# Study Guide: What Makes a Better Binder for a DUF4265 Protein?

The target is a DUF4265 domain-containing protein from Burkholderiales. The binder is a 93-residue helical minibinder.

Target sequence: MDRLSRVWPSMRNPSVGEPESSRRILFCPTGWSCWGIYGVSKGDVVATRHDDGELRAVAVVQRGGHSTLRVFAEASDFRQSILQRLSELGASCGITKGLSLFTADIPPEVDFAAIDAYLDSISDGEDIAYEDACLQHNGVGDDRRRECEAMATVPLRLH

Starting binder sequence: RRFSEKKRIAFNFMFKLQAMVAGNSVKEMEEAREEFRELLKHLKSPSMLRMLKNFLKHLLAESKNPEIREMLREMIKELEEAEARAKEEREEQ

This is the structural model for those sequences.
């Protein structure tokens, strides 16, 4: 499976002008690029712009209701058991071969609190840790939501 | 049990570096070398250093730009030296 970083933008011919309008895309991340993105989840519609030969997300124009967590798990046996357990709880995970960091996509109908409680129960903050990338589910505390939203203020490269 | 600040900084650096390599951005990569060295001064976790090394090796395998490849090889050597120093520090404590 190719990582998003290996999906090049369509070849752009500089001599053929493109309108200055932003483009809208359905955000459907695979693999690597998901773990570096704050404030966007699978199923969101994002406005994009070409900038310096790169495709960038400049705004979320419609939310899809998914939340995204990033999970670090060093030991490969733990990673496999975590992936299995998250799948049983209803999350979809993307992993890049050879990396200890992956994403968990949590659809709107899935019980976020159950996933959060599981990850908290296994995390020591060092060998197993997790982080909020995008929180769209109800029931999240105000401070946690505010902190997550603060990290999402920077435009993203979508290479 | 959220990511420590050091983990978050390292992950964000990895994402930026991937975009620079994909874009063949030699000048940006030269600037990123200094950020990488600062990161290595503070990153002591064996698991984090190993993951960063595997990540750099992935980028090296994918890049076709000779200047980018040479910079990646140099970064991998610097990281291996940081791994060795961190291991010695743990064994002496």
């Amino acid at each position: 499976m190719d990582r998003l970083s290996r999906v090049w933008p369509s070849m752009r011919n500089p001599s053929v002008g493109e309108p200055e309008s932003s483009r809208r895309i359905l955000f459907c991340p695979t693999g690597w690029s998901c773990w570096g993105i704050y404030g966007v989840s699978k199923g969101d519609v994002v406005a994009t712009r070409h900038d310096d030969g790169e495709l960038r997300a400049v705004a979320v124009v419609q939310r899809g209701g998914h939340s995204t967590l990033r999970v670090f798990a060093e030991a490969s046996d733990f990673r496999q058991s975590i992936l299995q357990r998250l799948s049983e709880l209803g999350a979809s995970c993307g992993i890049t071969k050879g990396l200890s960091l992956f994403t968990a996509d949590i659809p709107p109908e899935v019980d976020f609190a159950a996933i959060d409680a599981y990850l908290d129960s296994i995390s020591d903050g060092e060998d197993i840790a997790y982080e909020d990338a995008c929180l769209q589910h109800n029931g999240v505390g105000d401070d946690r939501r505010r902190e997550c939203e603060a990290m999402a203020t920077v435009p993203l490269r979508l290479h | 049990r959220r990511f420590s600040e050091k983990k978050r900084i390292a992950f964000n650096f990895m994402f930026k570096l991937q975009a620079m390599v994909a874009g063949n951005s030699v000048k940006e990569m030269e600037e990123a070398r200094e950020e990488f060295r600062e990161l290595l001064k503070h990153l002591k976790s064996p698991s984090m250093l190993r993951m960063l090394k595997n990540f750099l090796k992935h980028l090296l395998a994918e890049s076709k730009n000779p200047e980018i490849r040479e910079m990646l090889r140099e970064m991998i050597k610097e990281l291996e030296e940081a791994e060795a120093r961190a291991k010695e520090e743990r064994e002496e404590q």

Every structure and every binding outcome below is computed, not measured at the bench.

The site on the target mixes greasy and charged surface. Phe72 and Leu101 sit on strands, with Trp35, Leu99 and Ser100 on nearby loops. Around them lie acidic residues such as Glu126, Glu131 and Asp132. The starting binder covers this surface with its N-terminal loop, helix 1 and helix 3. Its Phe3, Phe11 and Met51 contact the target's Phe72, while its Lys7 and Arg8 form salt bridges to Glu126 and Glu131.

Each mutant is compared with the best design so far, which at first is the starting binder.

## 1. Met51 to Glu

Q: Is the effect of Met51 to Glu, in helix 3, on predicted affinity positive, negative, or null?

A: Positive, and the substitution is kept. Met51 rests on the target's Phe72 and Ser100. Glu51 still touches both, reaches Leu99, and adds hydrogen bonds to Ser100's side chain and backbone. A likely reason is that a polar, charged side chain suits this polar spot better than Met.

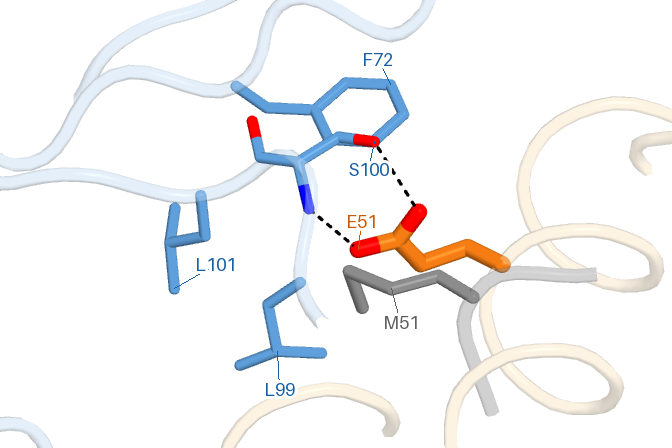
Met51 to Glu beside the target's Phe72, Leu99, Ser100 and Leu101; old side chain gray, new one orange, target residues blue. Only one of the repeated predictions is pictured each time, with dashes for its possible hydrogen bonds; the description keeps to bonds found in a majority of the models.

## 2. Phe15 to His

Q: Up, down, or flat: predicted binding after Phe15 to His, in helix 1?

A: Flat, so Phe15 stays. Phe15 contacts the target's Trp35, Gly36, Arg70 and Leu101, whereas His15 keeps only Trp35. Neighboring Phe11 and Met14 now touch Trp35 too, which may offset the loss.

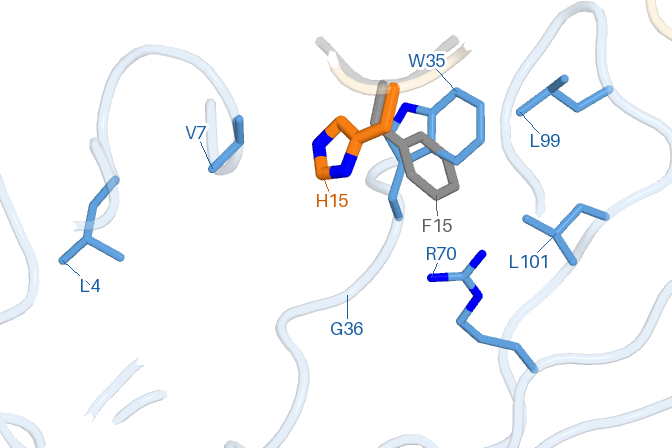
Phe15 to His, with target residues including Trp35, Gly36, Arg70 and Leu101.

## 3. Phe11 to Tyr, Glu28 to Tyr, Ala32 to Leu, Phe55 to Tyr

Q: Please excuse the basic question, but what do Phe11 to Tyr (helix 1), Glu28 to Tyr (loop), Ala32 to Leu (helix 2) and Phe55 to Tyr (helix 3) do together to predicted affinity for the target?

A: They raise it, and all four are kept. Tyr11 holds the target's Phe72 and Leu101 and adds Trp35, plausibly because it remains aromatic. Tyr28 only grazes Glu54, Leu32 touches nothing, and Tyr55 stays on Leu99 as Phe55 did. The mutant doesn't show which substitution matters.

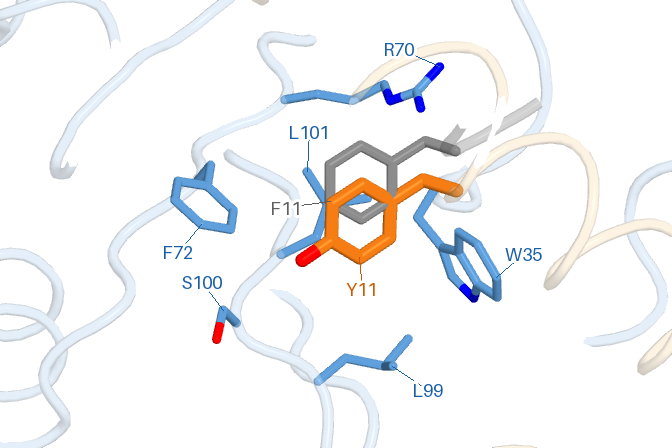
Phe11 to Tyr, with the target's Trp35, Arg70, Phe72, Leu99, Ser100 and Leu101.

## 4. Lys7 to Gly, Arg8 to Phe, Tyr11 to Ile, Ser47 to Asn

Q: Would Lys7 to Gly, Arg8 to Phe and Tyr11 to Ile, all in helix 1, plus Ser47 to Asn in helix 3, be considered an affinity-maturing change by the model?

A: No, the set is predicted to erode affinity, by a large margin, and is dropped. The model can't place this mutant reliably, so there are no new contacts to read. At stake are Lys7's hydrogen bond to Glu126's backbone, Arg8's salt bridge to Glu131 and Tyr11's aromatic contacts; Ser47 only brushes Glu74. Losing charge and aromatic surface together may be the problem, but no single culprit can be named.

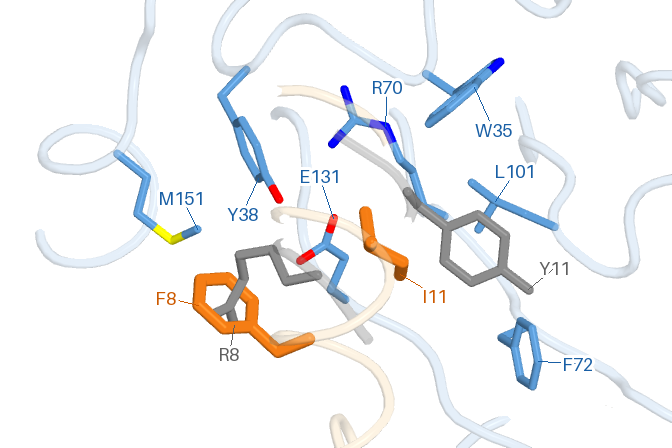
Tyr11 to Ile and Arg8 to Phe, with target residues including Trp35, Tyr38, Phe72, Glu131 and Met151.

## 5. Arg1 to Gln, Glu92 to Ala

Q: Is the effect of Arg1 to Gln, in the N-terminal loop, with Glu92 to Ala, in helix 4, on predicted affinity positive, negative, or null?

A: Null, and neither is carried forward. Residue 1 bonds backbone to backbone with the target's Tyr130 before and after, which a side-chain swap need not disturb. Residue 92 has no steady contact either way.

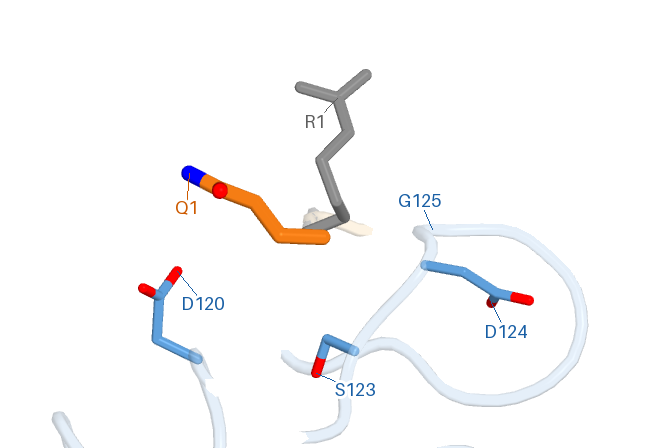
Arg1 to Gln, with the target's Asp120, Ser123, Asp124 and Gly125.

## 6. Ser47 to Ala, Glu51 to Leu

Q: Up, down, or flat: predicted binding after Ser47 to Ala and Glu51 to Leu, both in helix 3?

A: Down, by a large margin, so both are dropped. Leu51 gains the target's Phe72 but gives up Leu99, Ser100 and both hydrogen bonds to Ser100, which a hydrocarbon side chain cannot make. Ala47 loses only a faint touch on Glu74. The pair was not separated, and the pose also shifts.

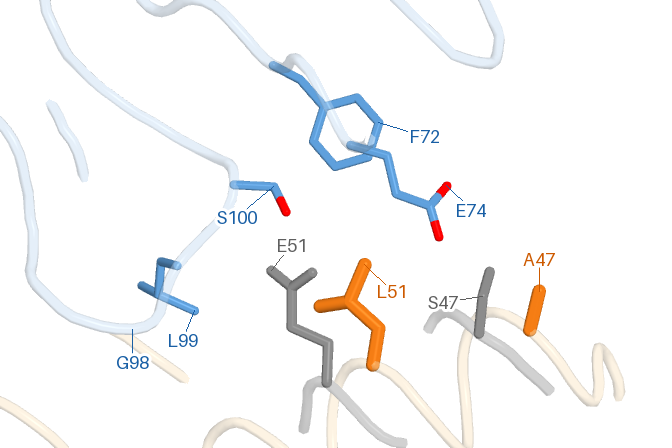
Glu51 to Leu and Ser47 to Ala, with the target's Phe72, Glu74, Gly98, Leu99 and Ser100.

## 7. Gln18 to Met, Lys27 to Leu, Tyr28 to Val, Glu51 to Pro

Q: Please excuse the basic question, but what do Gln18 to Met (helix 1), Lys27 to Leu and Tyr28 to Val (loop), and Glu51 to Pro (helix 3) do together to predicted affinity for the target?

A: They reduce it greatly, and none is kept. Gln18 loses a hydrogen bond to the target's Trp35, Lys27 a salt bridge to Asp52, and Glu51 all its contacts; Tyr28 had little to lose. Swapping polar and charged groups for nonpolar ones fits the drop, though the share of each is unknown.

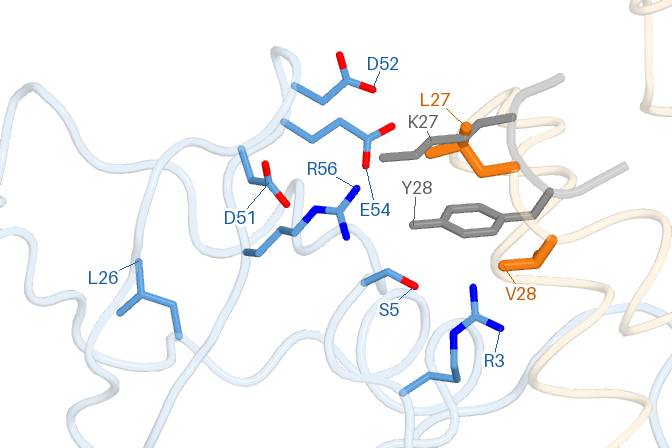
Tyr28 to Val and Lys27 to Leu, with target residues including Asp51, Asp52, Glu54 and Arg56.

## 8. Phe3 to Arg

Q: Would Phe3 to Arg, in the N-terminal loop, be considered an affinity-maturing change by the model?

A: No, it is predicted to erode affinity, plainly, so Phe3 stays. Phe3 spreads over the target's Arg70, Val71, Phe72, Leu101, Ala129, Tyr130 and Glu131. Arg3 keeps Glu131 and gains a salt bridge to Glu147, which probably doesn't repay the lost nonpolar contact.

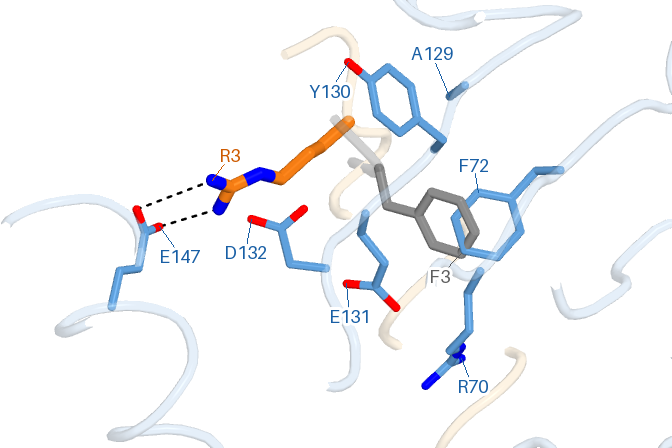
Phe3 to Arg, with target residues including Arg70, Phe72, Tyr130, Glu131 and Glu147.

## 9. Phe3 to Met

Q: Is the effect of Phe3 to Met on predicted affinity positive, negative, or null?

A: Positive, and Met3 is carried forward. It touches fewer target residues than Phe3, keeping Leu101 and Glu131, but its backbone now hydrogen-bonds to Tyr130's backbone. Binder Asn12 also gains a hydrogen bond to the target's Tyr38. Met is still nonpolar, but the contacts alone don't clearly explain the gain.

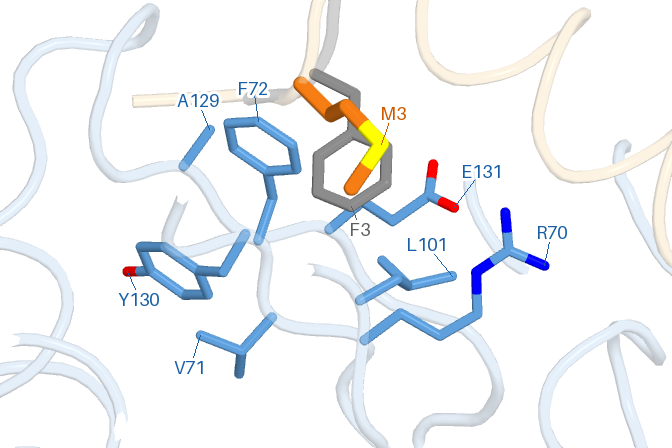
Phe3 to Met, with target residues including Arg70, Phe72, Leu101, Tyr130 and Glu131.

## 10. Phe15 to His, Ala19 to Val

Q: Up, down, or flat: predicted binding after Phe15 to His and Ala19 to Val, both in helix 1?

A: Up, and both are kept. His15 stays on the target's Trp35 and trades Gly36 and Ile37 for Pro9. Val19 reaches Arg6 and Trp8, where Ala19 touched nothing, perhaps because its side chain is larger. The pair arrives together, so the credit stays shared.

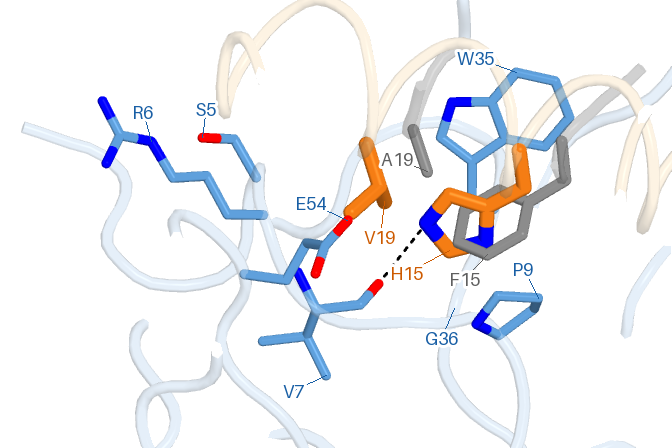
Phe15 to His and Ala19 to Val, with target residues including Arg6, Pro9, Trp35 and Gly36.

## 11. Val19 to Met

Q: Please excuse the basic question, but what does Val19 to Met do to predicted affinity for the target?

A: It leaves it alone, so Val19 stays. Met19 keeps the target's Trp8 and swaps Arg6 for Pro9. One nonpolar side chain replaces another, which fits a null result.

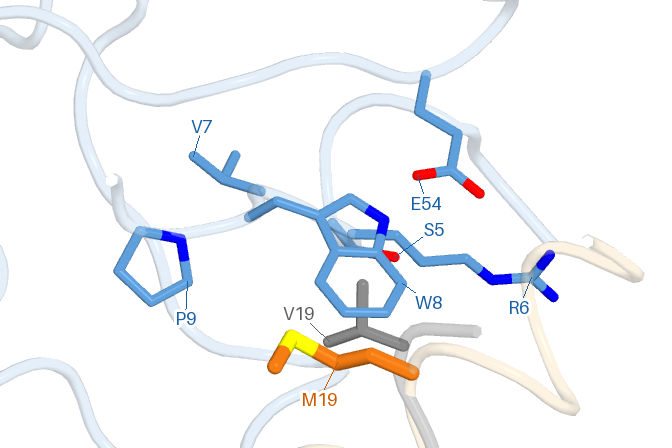
Val19 to Met, with target residues including Arg6, Val7, Trp8 and Pro9.

## 12. Val19 to Asp

Q: Would Val19 to Asp be considered an affinity-maturing change by the model?

A: No, predicted affinity stays flat, and Val19 remains. Asp19 loses both Arg6 and Trp8 and has no steady contact with the target. The contacts don't explain why this costs nothing, although the pose does shift.

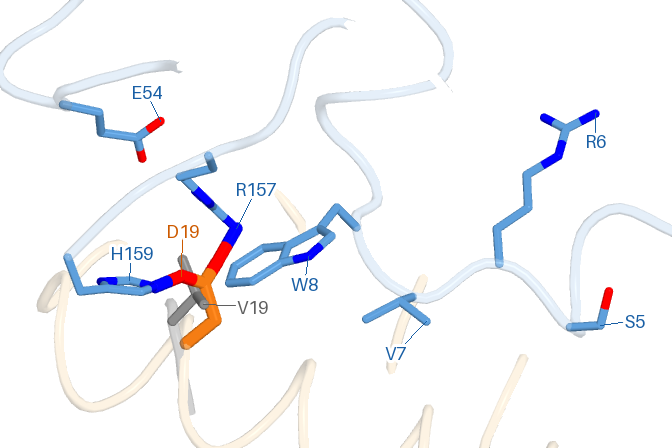
Val19 to Asp, with target residues including Arg6, Val7, Trp8 and Glu54.

## 13. Arg8 to Pro, Glu51 to Trp

Q: Is the effect of Arg8 to Pro, in helix 1, with Glu51 to Trp, in helix 3, on predicted affinity positive, negative, or null?

A: Negative, by a large margin, and neither is kept. The mutant has no dependable modelled placement. Arg8 had contacted Tyr38 and bridged to Glu131, and Glu51 had bonded to Ser100. Proline also tends to disrupt helices, a possible factor, but the two effects can't be separated.

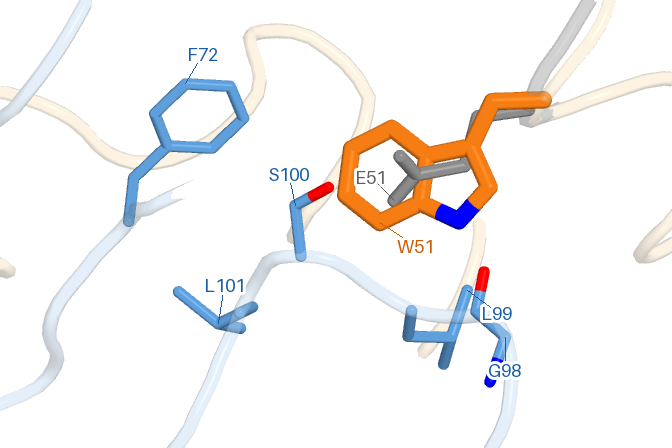
Glu51 to Trp, laid onto the earlier design's pose, with the target's Phe72, Gly98, Leu99, Ser100 and Leu101.

## 14. Arg8 to Lys, Met14 to Ser, Ser25 to Asn, Tyr28 to Glu

Q: Up, down, or flat: predicted binding after Arg8 to Lys and Met14 to Ser in helix 1, with Ser25 to Asn and Tyr28 to Glu in the following loop?

A: Down, by a large margin, so all four are dropped. Again the model finds no trustworthy placement. Before the change, Arg8 bridges to the target's Glu131, Met14 touches Trp35, Tyr28 touches Trp8, and Ser25 grazes Glu54. Lys8 keeps its positive charge, so lost nonpolar contact at 14 and 28 may weigh more, but this is unproven.

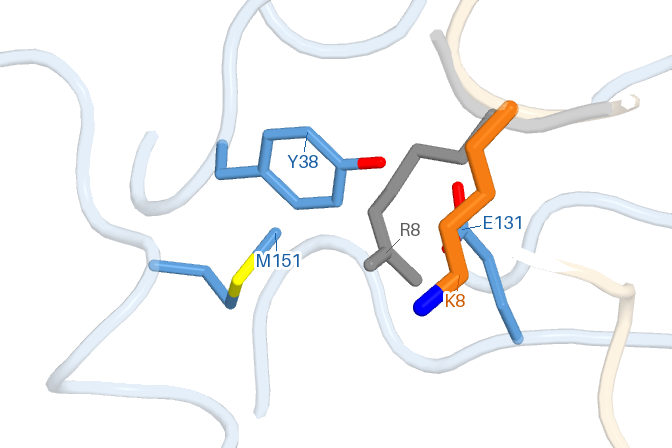
Arg8 to Lys, with the target's Tyr38, Glu131 and Met151.

## 15. Met20 to Asn, Gly23 to Tyr, Met48 to Lys, Tyr55 to Met

Q: Please excuse the basic question, but what do Met20 to Asn and Gly23 to Tyr (helix 1), with Met48 to Lys and Tyr55 to Met (helix 3), do together to predicted affinity for the target?

A: They reduce it greatly, and none is kept. Asn20 and Tyr23 pick up Trp8, and Lys48 gains a salt bridge to Glu74. Against that, Met48's contact with Phe72 and Tyr55's with Trp35 vanish, and Tyr11 and Met14 also leave Trp35. Lost nonpolar contact is a fair suspect, with no single substitution to blame.

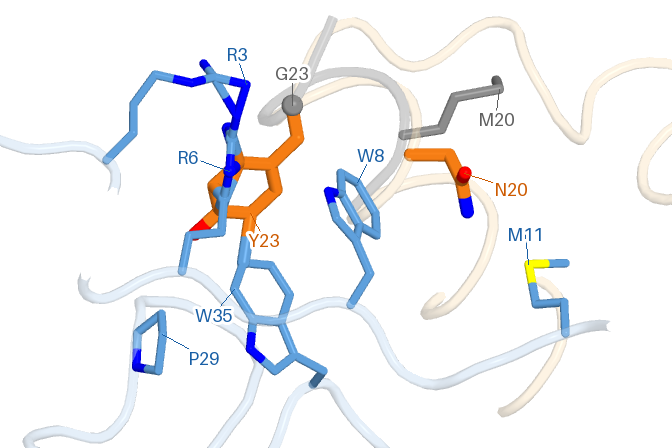
Gly23 to Tyr and Met20 to Asn, the old binder laid onto the new pose, with target residues including Arg3, Arg6, Trp8 and Trp35.

## 16. Met3 to Phe

Q: Would Met3 to Phe, in the N-terminal loop, be considered an affinity-maturing change by the model?

A: No, predicted affinity stays flat, so Met3 stays. Phe3 regains the broad contact with Arg70, Val71, Phe72 and Ala129, and the backbone bond to Tyr130 survives. Both side chains are nonpolar, which may be why either serves here.

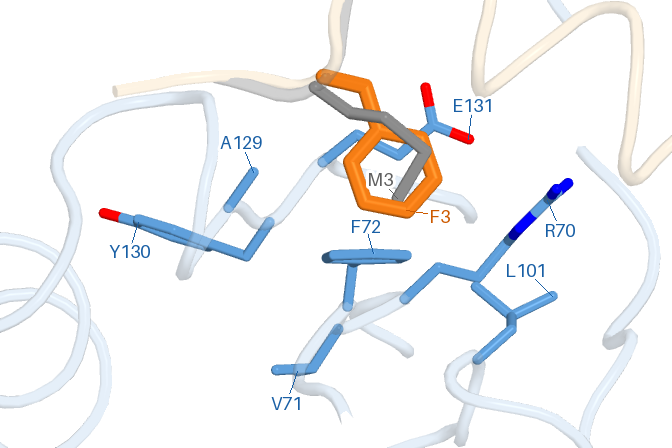
Met3 to Phe, with target residues including Arg70, Phe72, Leu101, Tyr130 and Glu131.

## 17. Arg2 to Phe, Glu51 to Gln

Q: Is the effect of Arg2 to Phe, in the N-terminal loop, with Glu51 to Gln, in helix 3, on predicted affinity positive, negative, or null?

A: Negative, plainly, and neither is kept. Gln51 retains both hydrogen bonds to Ser100, though it no longer rests against that residue. Phe2 loses Arg2's salt bridge to the target's Asp132 and only skims its neighbors. That lost charge pairing may matter most, but the pair is untested apart.

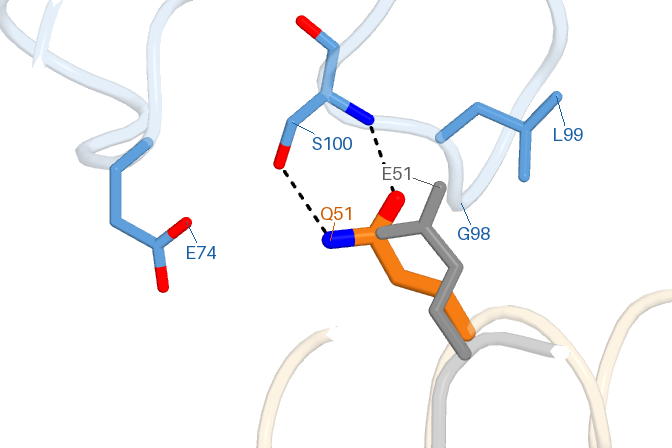
Glu51 to Gln, with the target's Glu74, Gly98, Leu99 and Ser100.

## The final design

The best design overall is the mutant from question 10. It carries Phe3 to Met, Phe11 to Tyr, Phe15 to His, Ala19 to Val, Glu28 to Tyr, Ala32 to Leu, Met51 to Glu and Phe55 to Tyr. Its predicted binding is far better than the starting binder's.

Final binder sequence: RRMSEKKRIAYNFMHKLQVMVAGNSVKYMEELREEFRELLKHLKSPSMLRELKNYLKHLLAESKNPEIREMLREMIKELEEAEARAKEEREEQ

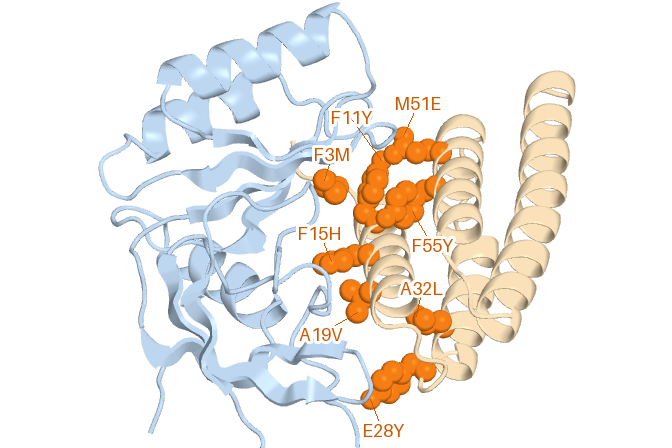
The whole final complex, target pale blue and binder pale orange, with side chains that differ from the start as orange spheres.

## What this target wants from a binder

The predictions favor a nonpolar side chain at position 3, facing Leu101 and Glu131: Met or Phe serves, while Arg does worse. At 51 they favor Glu, which bonds to Ser100. Its gain over Met is isolated; Leu, Pro, Trp and Gln all do worse there, but always alongside other substitutions.

Basic residues suit the acidic patches: Arg2 near Asp132, Lys7 at Glu126 and Arg8 at Glu131. The evidence for keeping them comes only from combined changes. The same doubt covers Tyr11, Met14, Met48 and Tyr55, which supply aromatic or nonpolar contact to Trp35, Phe72 and Leu99.

Position 15 accepts Phe or His, and 19 tolerates Val, Met or even Asp, so neither looks decisive alone. What to avoid is a charge in place of the nonpolar residue at 3, proline within the contacting helices, and stripping several anchoring contacts at once.